# Fitting a minibinder to ubiquitin-like protein 4A

The binder covers a largely helical surface of ubiquitin-like protein 4A from *Xenopus tropicalis*, where aliphatic and aromatic side chains lie among charged and polar ones. The binder itself has 64 residues and three helices.

Target sequence: MQLTVKALKGKEANIQVSEGDTVLAVKRLVEEKLKVPVSQQRLLFRGKALADEHCLAHYSIGPGSRLNLMVKEQVAPEGHSGGNTAWKSLSVILRKHFSPTDAERVLEYVQKDYERSLSLLSLDDIERLATRILHPQYSEATDLGFLD

Starting binder: SFSIDELIKIAKKLYKEIFGDDPDSKMYDFLKEIIKKFKKQGYSPSIIILITYLVIRAIKKIFN

Every structure here, and every rise, fall or lack of change in binding, is computed rather than measured. Each mutant is built from and compared with the current lead, the best design so far. Residues belong to the binder unless marked as the target's.

## Helices 2 and 3 along the target's helical face

Problem: Do F30T, E33A, V55I and A58F together weaken or strengthen predicted binding?

Solution: They weaken it greatly, so the starting design remains the lead. In that design, F30 lies against target I93, L94, H97 and F98, while E33 forms a salt bridge with target K96 and a hydrogen bond with target H97. Alanine can make neither bond, but the mutant has no reliable modelled placement, leaving the cause uncertain.

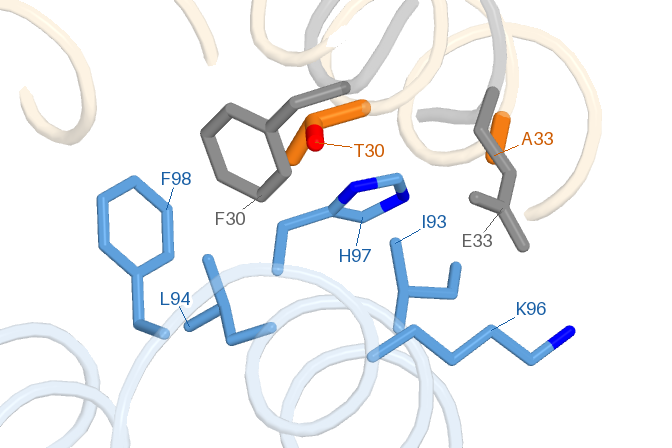
F30T and E33A near target I93, K96, H97 and F98, with old side chains gray, new ones orange and target residues blue. These views use one predicted model apiece and draw its polar contacts as dashes; the text follows the consensus of the predictions, so the two can differ.

Problem: Quick question: are F2V, E6A, I49M and V55P predicted to improve binding?

Solution: No, predicted binding is worse. Positions 2 and 49 let go of target A130, and the binder shifts. P55 still meets target L90 and V110, but proline lacks the backbone hydrogen that helices rely on and may distort helix 3.

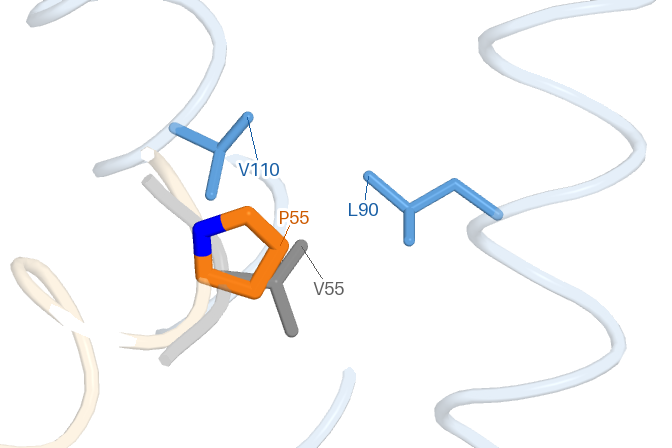
V55P beside target L90 and V110.

Problem: Up, down or flat: where do E33V, A58F and F63K send computed binding?

Solution: Down. V33 keeps touching target I93 but loses the bonds to target K96 and H97. F58 trades target V106 for D113, and K63 only grazes target F98, where the ring used to rest. Lost polar bonds, added bulk and lost aromatic packing could each contribute.

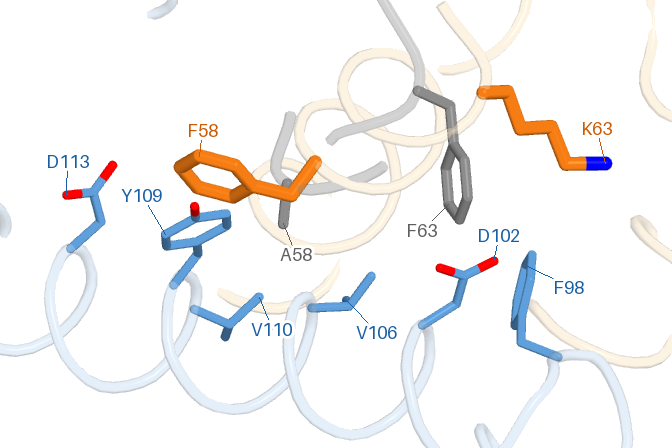
A58F and F63K with target F98, D102, V106, Y109 and D113.

Problem: Do F30V, I47Y, Y53R and L54A weaken or strengthen modelled binding?

Solution: They strengthen it, and this mutant becomes the current lead. Position 47 moves from target V75 to Y114 and L123, and position 53 exchanges target F146 and L147 for a hydrogen bond to target S117. The smaller V30 and A54 each give up some contact. Aromatic pairing at 47 may help, though no replacement is tested alone.

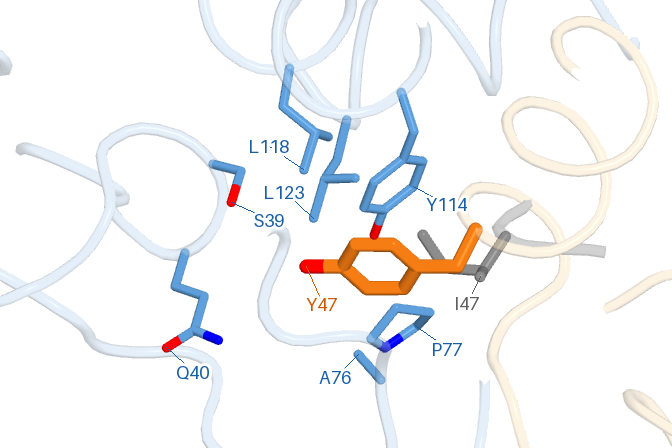
I47Y near target Y114, L118 and L123.

Problem: Should S46W, I49R, R57K and A58L make the binder hold on better?

Solution: No, predicted binding is far worse. In the current lead, S46 and I49 touch target I126, and A58 fits against target V106 and Y109. Bulk or charge may suit these nonpolar spots poorly, but the mutant's position is too uncertain to show new contacts.

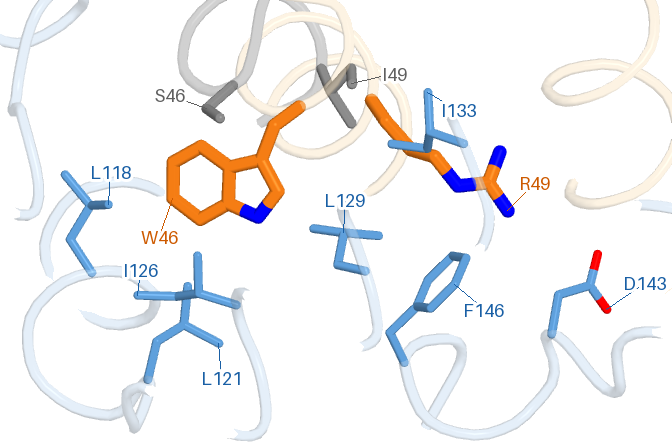
S46W and I49R near target L118, I126, L129 and I133.

Problem: Is predicted binding up, down or flat with G42F, R53N and I59M?

Solution: Flat, so the lead is unchanged. F42 reaches target V71 and Q74, where glycine had no lasting contact, and M59 adds target V106 to F98. N53 loses the hydrogen bond to target S117. Either these changes offset each other or none matters much.

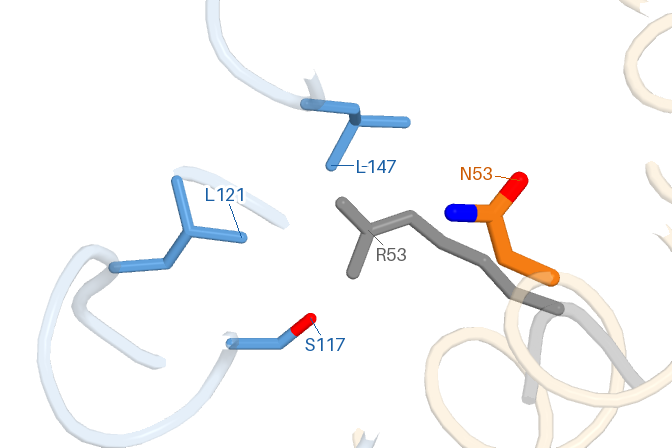
R53N with target S117, L121 and L147.

## Helix 1 and the edges of the interface

Problem: Do E6D, K13R, Q41E and A54P weaken or strengthen computed binding?

Solution: They weaken it. All four positions keep their partners, and P54 even adds target Y114, but E33 loses its salt bridge to target K96 and R53 its bond to target S117. A proline within helix 3 is again a plausible source of strain.

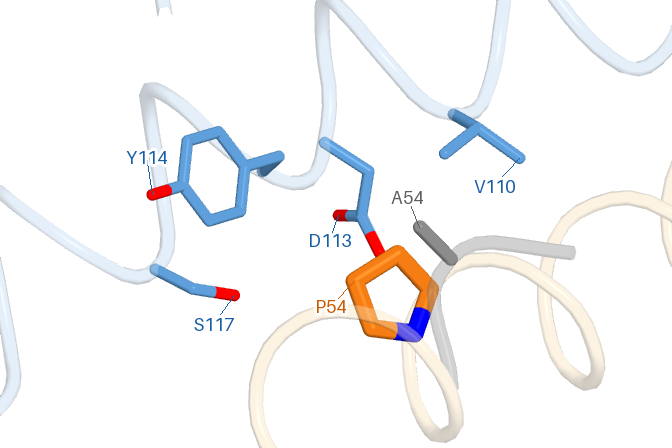
A54P among target V110, D113, Y114 and S117.

Problem: Quick question: do E6F, K13V and S44Y improve predicted binding?

Solution: No, it falls sharply. F6 adds target H135, and Y44 newly reaches target L8, K9 and V75. Meanwhile V13 leaves target I133, and Y43 loses its hydrogen bond to the backbone of target A86. This mixed exchange does not clearly explain so large a drop.

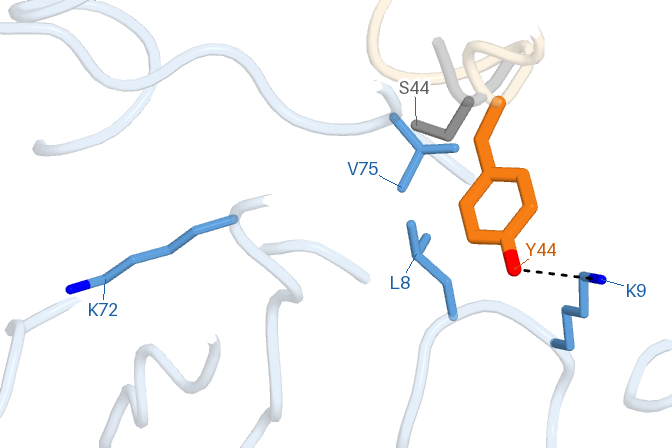
S44Y beside target L8, K9, K72 and V75.

Problem: Up, down or flat: how does modelled binding respond to F2P, D29N and E33D?

Solution: Flat, and the current lead stays. The shorter D33 loses target I93 but keeps the bonds to target K96 and H97, suggesting that the carboxylate matters more than chain length. Position 2 moves from target A130 and L134 to F146, while position 29 still only brushes target H97.

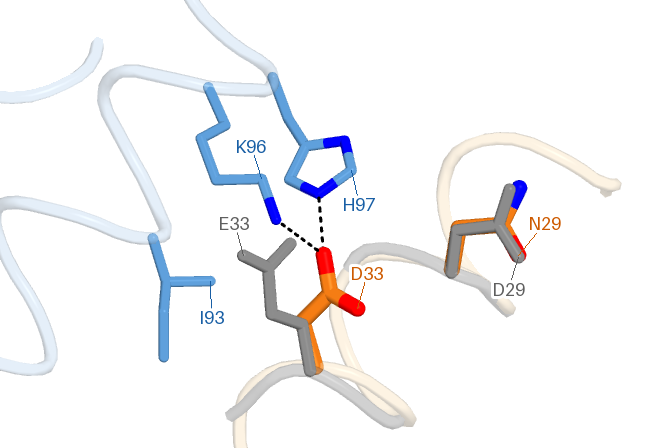
E33D and D29N near target I93, K96 and H97.

Problem: Do K13L, K26H, Y43F and Y47F weaken or strengthen predicted binding?

Solution: Neither; it is steady. L13 stays on target I133, and H26 hydrogen-bonds to target H97, whose backbone the lysine engaged. F43 loses the backbone bond to target A86 but spreads over target A76 to G79. F47 retains target Y114, so the hydroxyl at 47 appears dispensable.

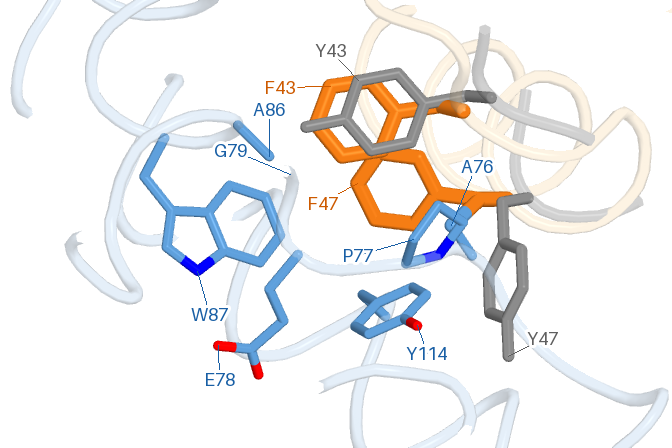
Y43F and Y47F with target A76 to G79, A86 and Y114.

Problem: Are I10G, K13R and I51M expected to make the binder bind better?

Solution: Yes, predicted binding rises greatly, and all three enter the current lead. M51 keeps target Y114 and adds target W87, plausibly because flexible methionine fits well against aromatic rings. R13 trades packing on target I133 for a bond to its backbone and contact with target P136. G10 gives up most of isoleucine's contact, while E17 gains a salt bridge to target R132. Credit cannot be divided, and K13R has also appeared in a losing mutant.

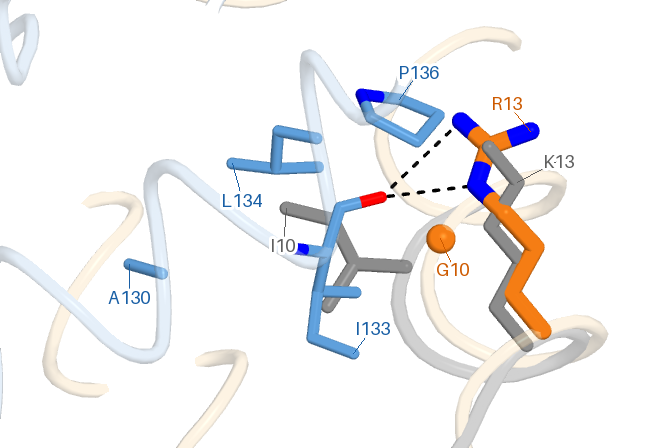
K13R and I10G near target A130, I133, L134 and P136.

Problem: Up, down or flat: what do R13K, K26I and K61F do to computed binding?

Solution: Flat, so none is kept. K13 bonds to the backbone of target R132 and Y138 instead of I133. I26 loses the bond to target H97, and F61 lies on target Y109 as lysine did. These positions seem tolerant.

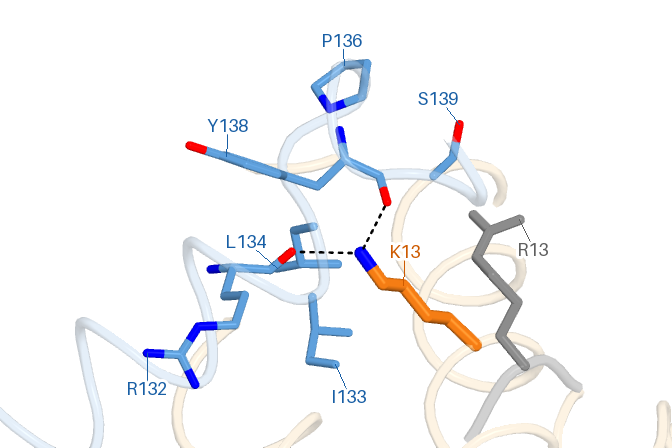
R13K with target R132, I133, P136 and Y138.

## Helix 3 and its flanking contacts

Problem: Do D21R, K36R, A54P and I62V weaken or strengthen modelled binding?

Solution: They weaken it greatly. Positions 21 and 36 make no lasting target contact before or after. P54 adds target V110 and V62 adds target Y109, but I49 loses target L129 and A130, and R53 its bond to target S117. Proline may be disturbing the preceding turns of helix 3.

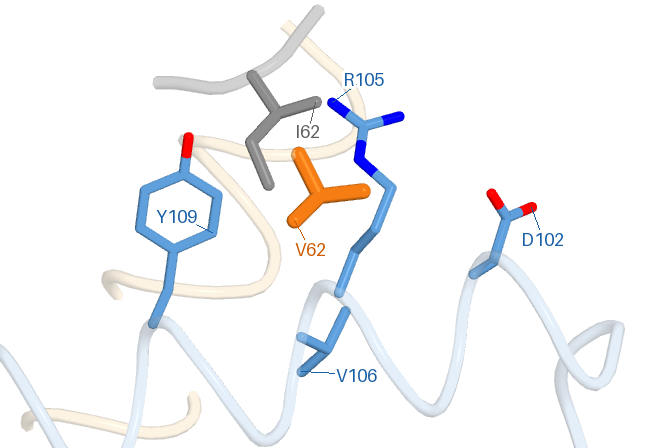
I62V with target D102, R105, V106 and Y109.

Problem: Quick question: is predicted binding better with E33D, Q41E, A54T and I59L?

Solution: No, it stays about the same. D33 preserves the bonds to target K96 and H97, and E41 the bond to target S89. T54 keeps target Y114 but not D113, while L59 adds target V106. R53 loses target S117 here too, so that loss alone is unlikely to explain the proline results.

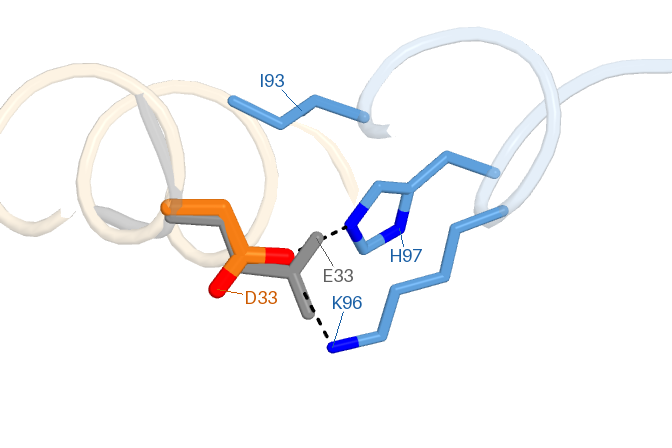
E33D beside target I93, K96 and H97.

Problem: Up, down or flat: where does computed binding go with F2P, E17K and I62V?

Solution: Slightly up, making this the current lead. P2 keeps target L134 but releases H135. Position 17 swaps its salt bridge with target R132 for contact with target L144 and D148, where a positive charge may be welcome. V62 adds target Y109, and A58 and I59 both gain target V106. A snugger helix end could explain the small gain.

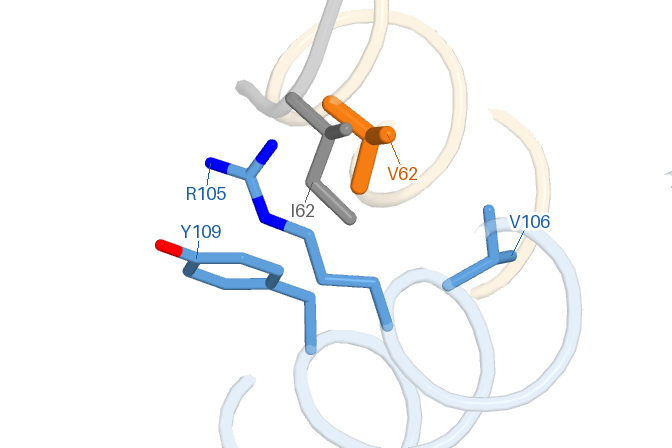
I62V against target R105, V106 and Y109.

Problem: Do I49L, R53V and K61F weaken or strengthen predicted binding?

Solution: They weaken it greatly. Positions 49 and 53 both lose target L129, V53 cannot bond to target S117, and Y47 and L50 come away from target Y114. F61 still touches target Y109 and was tolerated earlier, which points toward the other two replacements unsettling helix 3.

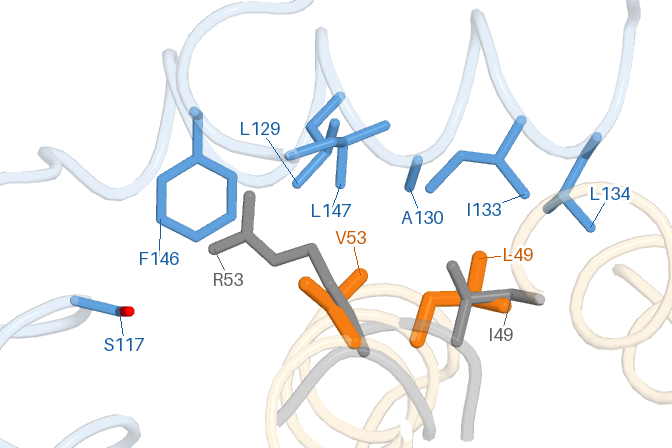
I49L and R53V near target S117, L129, A130, I133 and L147.

Problem: Are Y47W, R57K and F63R predicted to give tighter binding?

Solution: No, predicted binding is weaker. W47 gains a hydrogen bond to target Y114, and K57 keeps the salt bridge to target D113. R63, however, loses the ring's contacts with target F98 and D102. Taken with the F63K mutant, this suggests that a flexible cation is a poor substitute there.

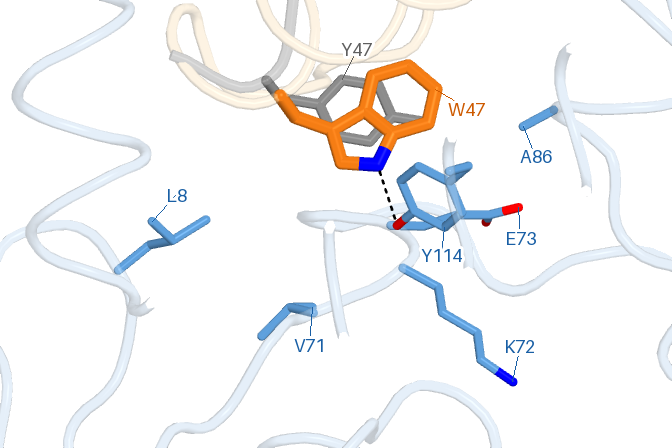
Y47W with target A86 and Y114.

Problem: Up, down or flat: how do R13T, Q41S, K61Y and F63Y affect modelled binding?

Solution: Flat, and the current lead stands. The shorter T13 loses target I133 and P136, and S41 loses target S89. Y61 and Y63 preserve the old contacts and add hydrogen bonds to target Y109 and D102, respectively, which may compensate.

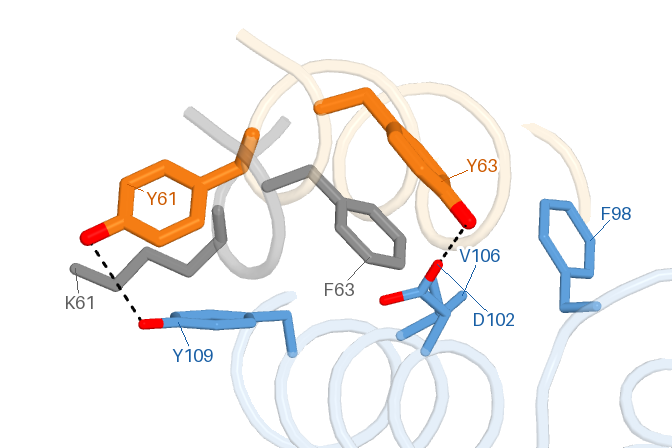
F63Y and K61Y with target F98, D102, V106 and Y109.

## The whole interface

The best design carries F2P, I10G, K13R, E17K, F30V, I47Y, I51M, Y53R, L54A and I62V, and is predicted to bind far better than the start.

Final binder: SPSIDELIKGAKRLYKKIFGDDPDSKMYDVLKEIIKKFKKQGYSPSYIILMTRAVIRAIKKVFN

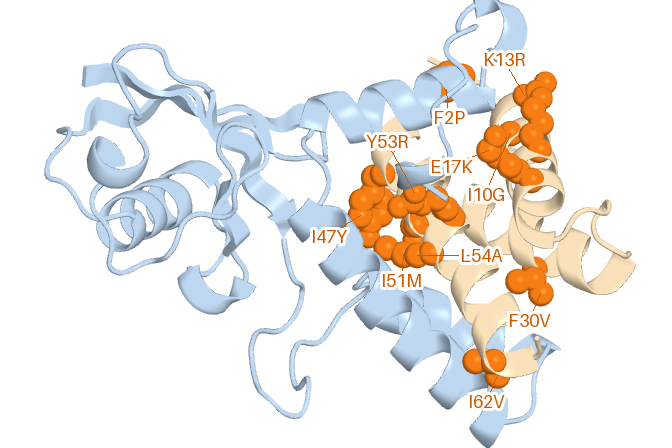
The final complex, with the target pale blue, the binder pale orange and side chains that differ from the start as orange spheres.

Because replacements come in groups, preferences at single positions are inferences. The predictions favor an unbroken, largely nonpolar helix 3. It offers an aromatic residue at 47, along with L50 and M51, to target Y114, and isoleucine at 49 to the patch from target L129 to L134. Further along, they favor small residues at 54 and 58, valine at 55, and phenylalanine or tyrosine at 63 against target F98.

Around this core, they favor an acidic residue at 33 for target K96 and H97. The best design also pairs R57 with target D113, R53 with target S117, and R13 with the backbone of target I133, although positions 13, 26, 41 and 61 tolerate variety.

The predictions argue against proline at 54 or 55, bulk at 58, a positive charge at 63, and a nonpolar residue at 33. Every mutant that replaces I49 also fares worse, even with leucine.